The target is a DUF4440 domain-containing protein from Actinomycetes: MDDPAEFLRRYERATNSHDIARLAPLIAADASYWFTDGSHHGRDDVLAAIARTFRTITDETYSLSEVAWLYRDADHVACRYRFRWSGTVDGRSASGAGRGTAVLIRSADGWQVQHEHLSH

The starting design is a 69-residue helical minibinder: SPEAEEAARLEAEVEPLRDEVRALADKSPNPDKYFVDLFLIMQGGGDIADLKKMIAELRRLIDEIKAAN

Modelled complex:
């Protein structure tokens, strides 16, 4: 079953695996991501940015909560959520939180992230 | 409002500095160190005082990376 709530749980688990190969199929080829470290366009650039985060926050635990479905049909979703992370940065315990807005698109291969904007 | 306009100007100034740090770090011999520094700088909030601090720290980091390379 390929429902968008289940997709977000898969995305969360893939993020927590710290393995970009598990995230790659969940990201659209022409995706755009607006992170605090910059805007990234295209799956390869997005994966490079995420891989850098995995190296920056070691032992990262990442969670999504308070998901709100702003728009949803068979092939498109707009949603927002809160995110939290914790882990080790520069050898010290650290944590952060913020808000995310995402656009998901359904393709022949299932749901993928078309756009994500993370902010405080 | 004047406060919102100033914050927008400062955010517009942050973006190219952040992007320059990222580009310089990518080309450096030790990119991960500078990405940690960038990550910590970018944790600041969005008020005017934080944005000004971020700009100053980004410029310092640019100078640091250039001097090291």
């Amino acid at each position: 079953m390929d429902d968008p709530a289940e997709f977000l749980r898969r995305y969360e688990r893939a993020t927590n695996s710290h393995d970009i190969a598990r995230l790659a199929p969940l990201i659209a080829a022409d995706a755009s991501y607006w992170f605090t470290d910059g805007s990234h366009h295209g799956r390869d650039d997005v994966l490079a940015a995420i891989a850098r985060t995995f190296r920056t926050i070691t032992d990262e635990t990442y969670s999504l909560s308070e998901v709100a479905w702003l728009y949803r049909d068979a092939d498109h979703v707009a949603c927002r959520y809160r995110f939290r992370w914790s882990g080790t940065v520069d050898g010290r315990s650290a944590s952060g939180a913020g808000r995310g807005t995402a656009v998901l698109i359904r393709s022949a291969d299932g749901w993928q992230v078309q756009h994500e904007h993370l902010s405080h | 409002s004047p406060e919102a306009e100033e914050a927008a100007r400062l955010e517009a100034e942050v973006e190219p500095l952040r992007d320059e740090v990222r580009a310089l770090a990518d080309k450096s011999p030790n990119p991960d160190k500078y990405f940690v520094d960038l990550f910590l700088i970018m944790q600041g909030g969005g008020d005017i005082a934080d944005l000004k601090k971020m700009i100053a720290e980004l410029r310092r980091l640019i100078d640091e990376i250039k001097a090291a390379n």

All structures and binding changes here reflect computed assessments of the interface, not measurements.

The binder meets the site mainly through its second helix. There, Asp32 forms a salt bridge with target Arg55, Phe35 rests on target Arg52, and Val36 touches target Thr56. Further along, Phe39 nestles against target Thr56, Ile57 and Trp85, Leu40 meets target Val89, and Met42 meets target Thr36. From the binder's first helix, Arg18 lies against target Asp37 and Gly38, while Arg22 hydrogen-bonds to the backbone of that aspartate. In a binder loop, the backbone of Gly44 hydrogen-bonds to target His120. Each step applies substitutions to the incumbent, the best binder so far.

Step 1, D32G+F35V+L38M, is predicted to be damaging. In the binder's second helix, glycine cannot keep the salt bridge to target Arg55, valine offers target Arg52 less surface than phenylalanine, and methionine replaces a leucine that grazes target Asp37. The variant cannot be placed reliably on the target, so these are only plausible causes, and the starting design stays.

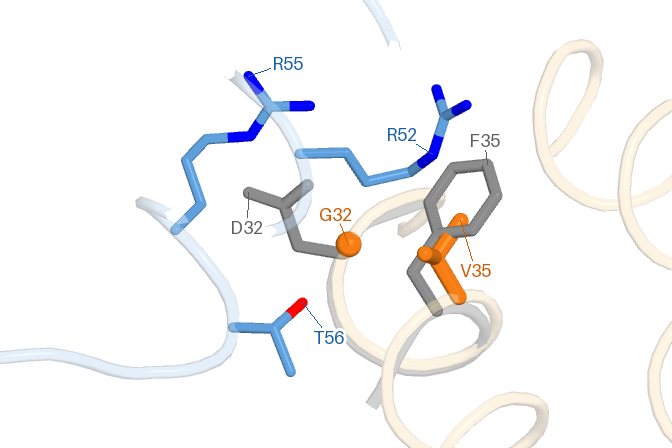
D32G+F35V, laid onto the earlier design's pose, with old side chains gray, new ones orange, and target Arg52, Arg55 and Thr56 blue. Throughout, dashed lines are the polar contacts of just the one model drawn; the text follows the consensus of the predictions, so the two can differ.

Step 2, D26R+F39Y, underperforms in silico and is dropped. Binder Asp26 has no stable partner, whereas Phe39 sits against target Thr56, Ile57 and Trp85. Tyrosine's hydroxyl may be hard to accommodate in this largely nonpolar patch, but the modelled arrangement is uncertain, and the charge reversal at position 26 could also matter.

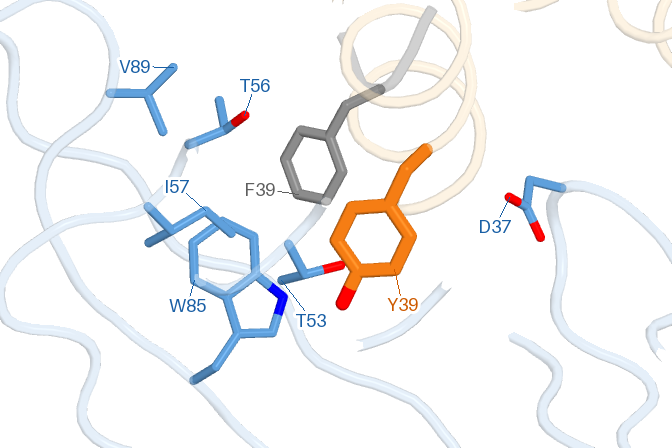
F39Y among target Asp37, Thr53, Thr56, Ile57, Trp85 and Val89.

Step 3, A7R+V36A+D37K, is predicted to be tolerated. Binder positions 7 and 37 make no lasting contact before or after. Shrinking Val36 to alanine leaves only a glancing touch on target Thr56, which suggests that this packing contributes little. With no gain, the incumbent stands.

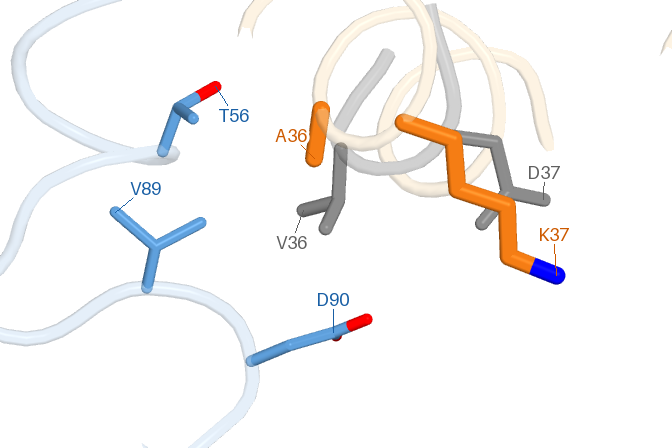
V36A+D37K with target Thr56, Val89 and Asp90.

In step 4, R18Y, the modelled interface deteriorates. The binder's long, flexible arginine lies across target Asp37 and Gly38, bringing positive charge near an acidic residue. A rigid, neutral ring probably matches neither that shape nor that charge, though no dependable binding geometry emerges to confirm it. Arg18 stays.

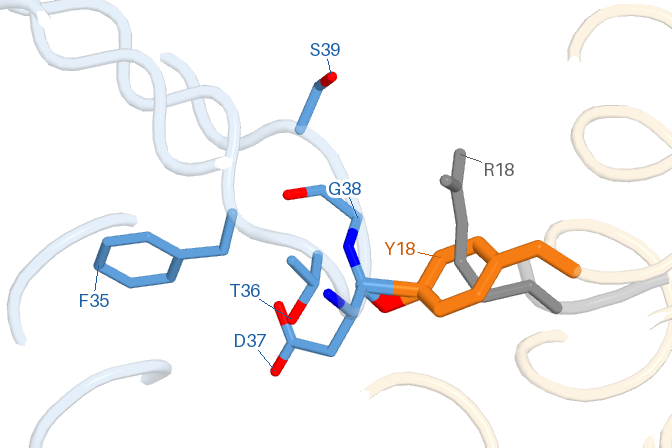
R18Y beside target Phe35, Thr36, Asp37, Gly38 and Ser39.

Step 5, R22N, is predicted to boost binding. From the binder's first helix, asparagine hydrogen-bonds to the backbone of target Asp37, just as arginine does, so the contacts alone do not explain the gain. One possibility is that a shorter side chain gives up less freedom to make the same bond. This variant becomes the incumbent.

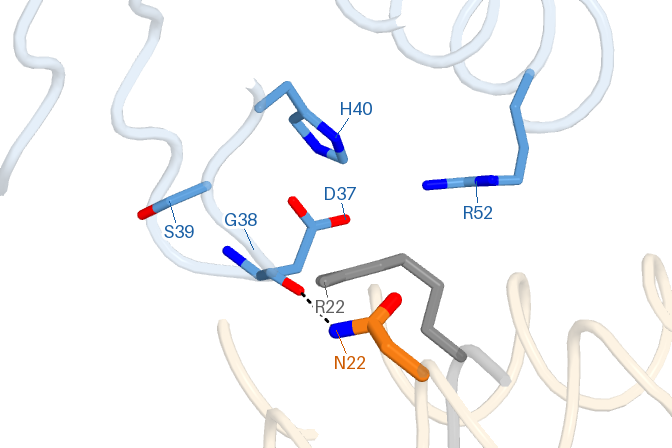
R22N with target Asp37, Gly38, Ser39, His40 and Arg52.

For step 6, D32W+F35E+G44S, the predicted effect is strongly negative. Tryptophan removes the binder's charge partner for target Arg55, glutamate removes the ring resting on target Arg52, and serine alters the loop residue bonded to target His120. Glutamate might in principle pair with arginine, but no trustworthy complex is obtained. The blame cannot be divided, and all three are discarded.

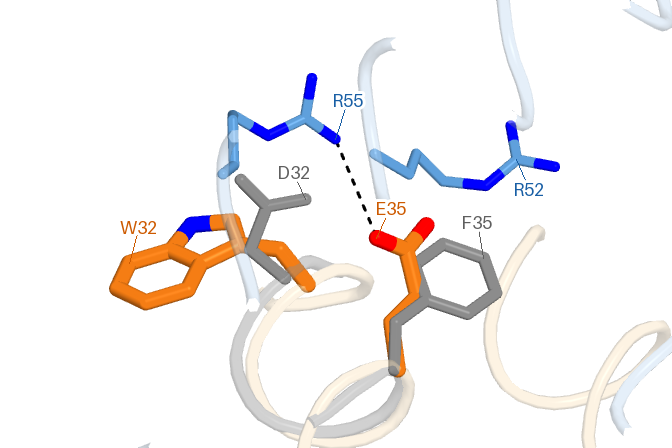
D32W+F35E with target Arg52 and Arg55.

Step 7, F35Q+L40M, is predicted to diminish binding. The binder's Gln35 still lies on target Arg52 and Met40 on target Val89, and its Asp32 even gains a salt bridge to target Arg52. Keeping a contact need not preserve its quality: an amide may cover arginine less well than an aromatic ring, or methionine may fit less snugly than leucine. Neither is kept.

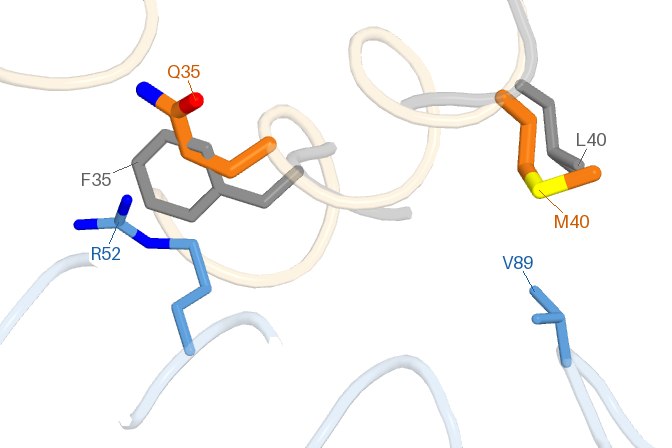
F35Q+L40M with target Arg52 and Val89.

With step 8, R18N+F35Q+V36L, the modelled interface deteriorates sharply. The set shortens the binder side chain lying on target Asp37 and Gly38, again removes the ring from target Arg52, and adds bulk beside target Thr56. Disturbing both contacting helices may explain the size of the loss, but the variant's placement is unresolved. It is set aside.

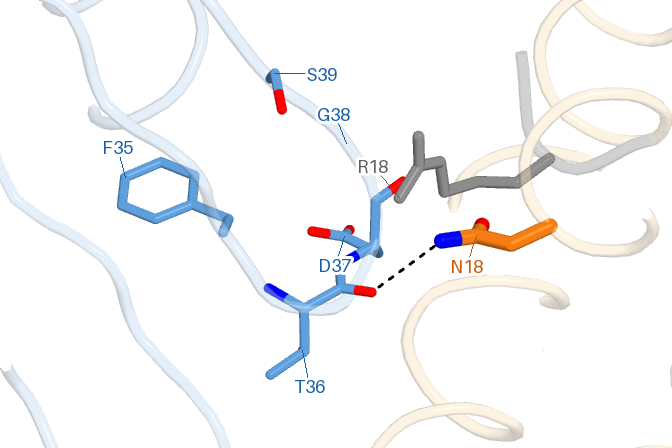
R18N beside target Phe35, Thr36, Asp37, Gly38 and Ser39.

Step 9, R18K+N22R+G44T, underperforms the incumbent in silico. Binder Lys18 trades arginine's packing for a hydrogen bond to the backbone of target Thr36, while Arg22 and Thr44 keep the bonds to target Asp37 and His120. Elsewhere, binder Asp32 gains a salt bridge to target Arg52 and binder Gln43 a hydrogen bond to target Trp85, but Phe39 loses touch with target Thr56. Added polar contacts thus guarantee nothing. Undoing step 5 or losing packing may outweigh them, and the incumbent remains.

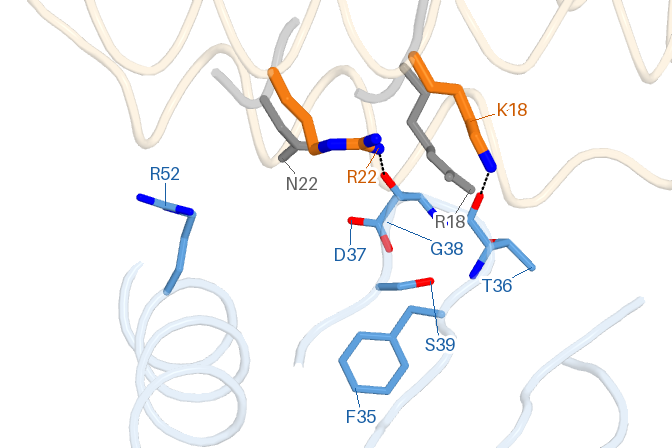
R18K+N22R with target Phe35 through Ser39 and Arg52.

The predicted effect of step 10, E15Y+K27A+V36T, is neutral. Binder positions 15 and 27 do not engage the target, and threonine, similar in shape to valine, preserves the packing against target Thr56. Binder Arg18 gains a hydrogen bond to the backbone of target Thr36, while binder Asp37 comes close to the like-charged target Asp90. These shifts may offset each other, and nothing is carried forward.

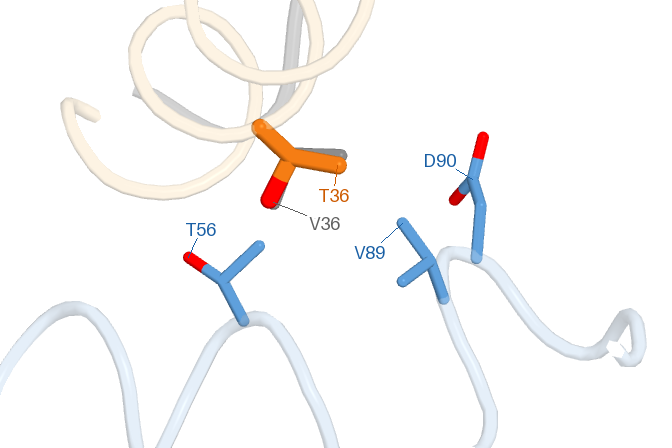
V36T with target Thr56, Val89 and Asp90.

Step 11, A25I+M54K, is predicted to be advantageous. Neither original residue holds a contact, but Ile25 in the binder's first helix now brushes target Arg52, and Lys54 in its third helix hydrogen-bonds to target His120. The second helix also resettles: binder Phe35 adds contacts with target Asp37 and Thr56, and Val36 shifts from target Thr56 to Asp90. Either substitution could be responsible, directly or through this repacking, and both join the incumbent.

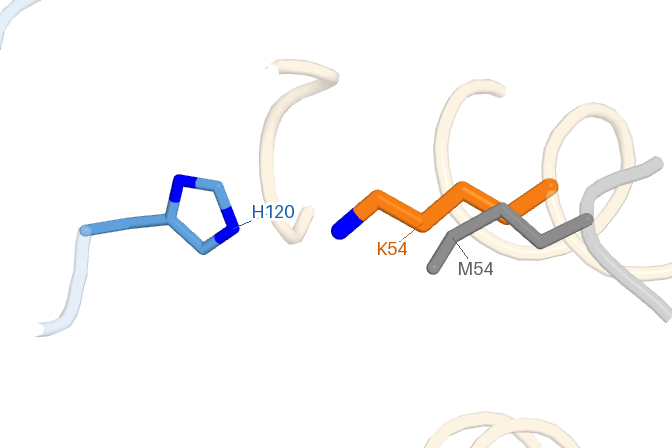
M54K with target His120.

Step 12, D26E+V36T+G44A, performs about as well as the incumbent in silico. Binder Glu26 has no stable partner, and Thr36 leans on target Thr56 instead of Asp90. Ala44 retains the bond to target His120, as it can because that bond uses the binder's backbone. The histidine also gains a bond from the backbone of binder Gln43 but loses the one from Lys54. The set is not adopted.

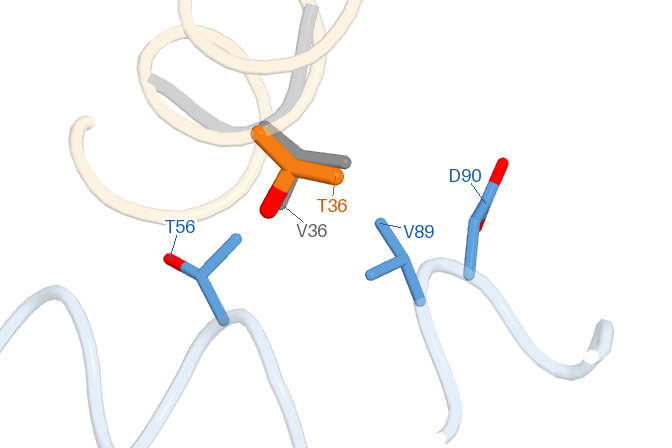
V36T beside target Thr56, Val89 and Asp90.

In step 13, E5A+G44A+G46D, the modelled interface improves. Binder position 5 remains out of contact, Ala44 keeps its backbone bond to target His120, and Asp46 only skims that histidine, as glycine does. The backbone of binder Met42 now bonds to the histidine, while the Lys54 bond disappears. Replacing two glycines may steady the loop, but G44A also appears in the neutral step 12, and no substitution is isolated. All three pass into the incumbent.

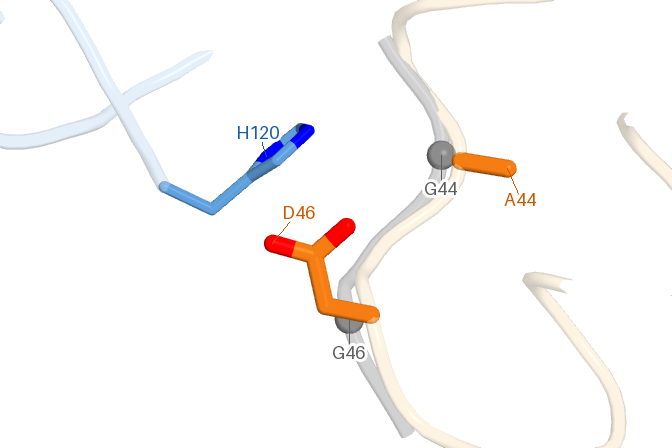
G44A+G46D with target His120.

Step 14, N30E+Y34D+A56T, leaves predicted binding essentially unchanged. These binder positions, in a loop, the second helix and the third helix respectively, have no persistent target contact in either form. Target His120 exchanges its bond to the backbone of binder Met42 for one to binder Asp46, apparently an even trade. The incumbent is retained.

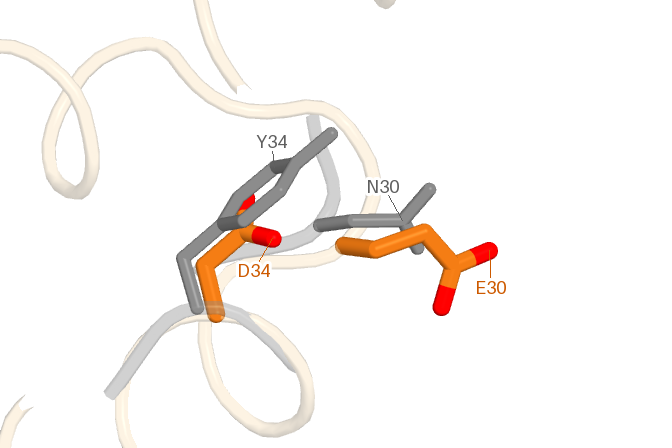
N30E+Y34D, with no target residue close enough to be drawn.

Step 15, L38R+M42S+D46H, is predicted to be severely damaging. In the incumbent, Leu38 presses against target Asp37, while Met42 covers target Thr36 and Asp37 and bonds through its backbone to target His120. Arginine and serine strip this nonpolar cover from the target loop, a likely cause, although the change at binder position 46 beside the histidine may contribute. The variant has no well-defined placement and is rejected.

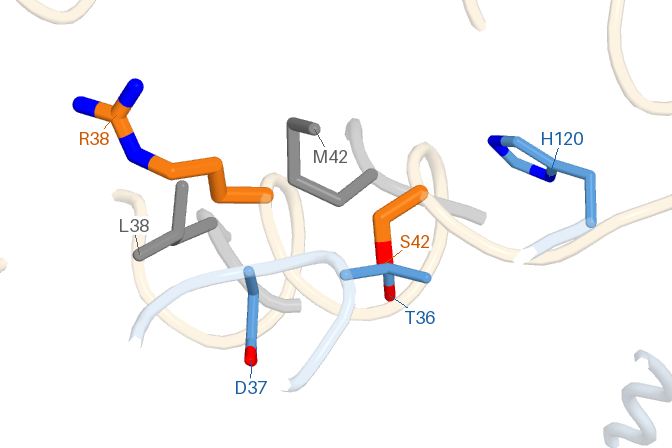
L38R+M42S with target Thr36, Asp37 and His120.

Step 16, M42R alone, underperforms by a wide margin in silico. Arginine might seem a natural partner for target Asp37, yet the binder no longer settles into a credible complex. Methionine probably fills a close-fitting space against target Thr36 and Asp37, where a bulky charged group is costly to bury. This reading also fits the serine variant of step 15, and Met42 stays.

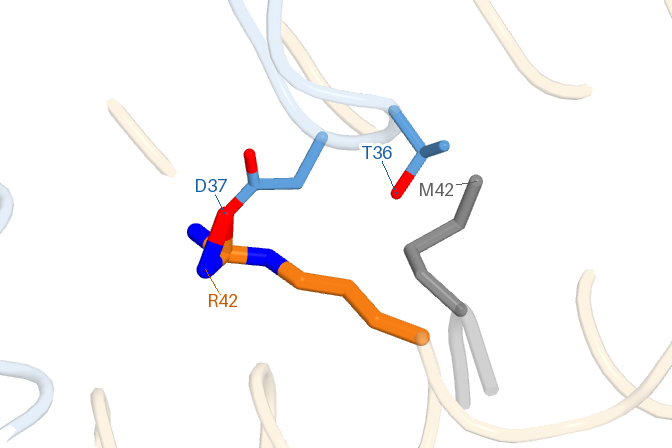
M42R with target Thr36 and Asp37.

For step 17, K54Q, the predicted effect is negative. Binder Lys54 by now only grazes target His120, and glutamine makes no lasting contact. So faint a touch hardly explains the loss. Lysine's charge may matter at longer range, which would fit the neutral methionine's replacement in step 11. The lysine is kept.

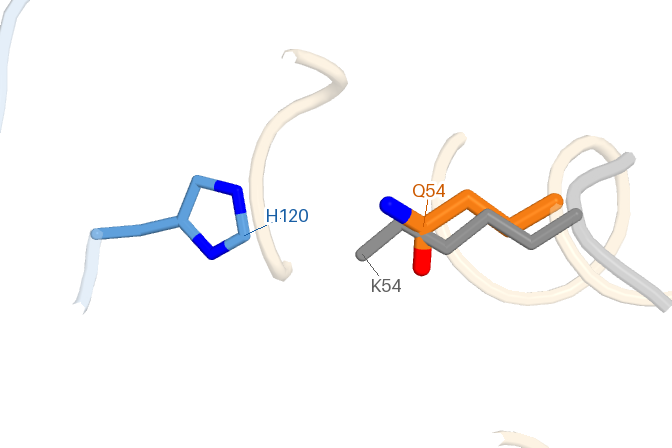
K54Q with target His120.

Step 18, R59K, is predicted to be tolerated, without a gain. The substitution preserves a positive charge in the binder's third helix, at a position where neither side chain engages the target. The incumbent is unchanged.

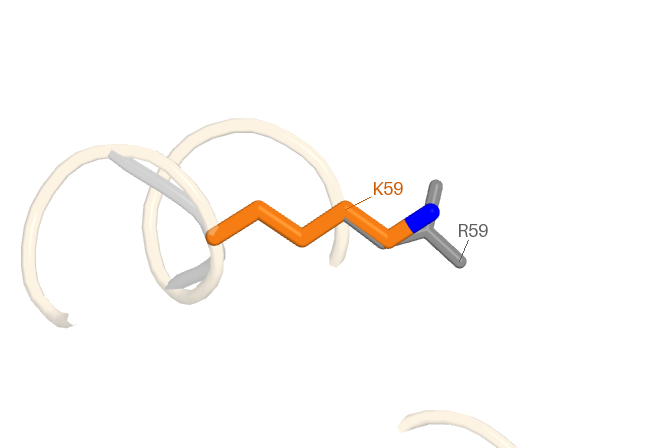
R59K, with no target residue near enough to be drawn.

The best design overall is the incumbent from step 13, carrying E5A+R22N+A25I+G44A+G46D+M54K. It far outperforms the starting design in silico, and its interface is predicted with confidence.

Its sequence is: SPEAAEAARLEAEVEPLRDEVNALIDKSPNPDKYFVDLFLIMQAGDDIADLKKKIAELRRLIDEIKAAN

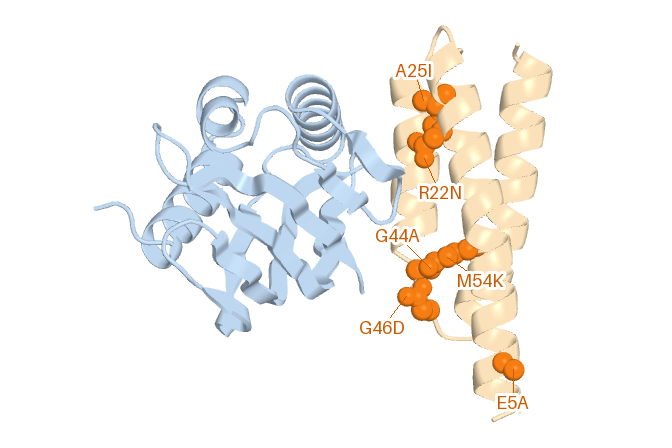
The whole final complex, with the target pale blue, the binder pale orange, and side chains that differ from the start as orange spheres.

Against this target, the predictions favor a nonpolar face on the binder's second helix. The clearest case is Met42 against target Thr36 and Asp37. Alongside it are Phe35 on target Asp37, Arg52 and Thr56, Leu38 on target Asp37, Phe39 on target Thr56, Ile57 and Trp85, and Leu40 on target Val89, with an acidic Asp32 facing target Arg55. Support for these five is less direct, because they change only in combinations. Binder position 36 is more forgiving, accepting alanine or threonine.

Around that face, the predictions favor binder Arg18 against target Asp37, a short hydrogen-bonding Asn22 at that residue's backbone, and Lys54 near target His120. The binder loop should offer its backbone to the same histidine, as it does with Ala44 and Asp46, though these, like Ile25 and Ala5, are favored only as parts of sets. The changes to avoid are tyrosine at binder position 18, arginine at 42 and glutamine at 54, and probably any polar replacement for the two phenylalanines or Leu38, even where an opposite charge on the target looks inviting.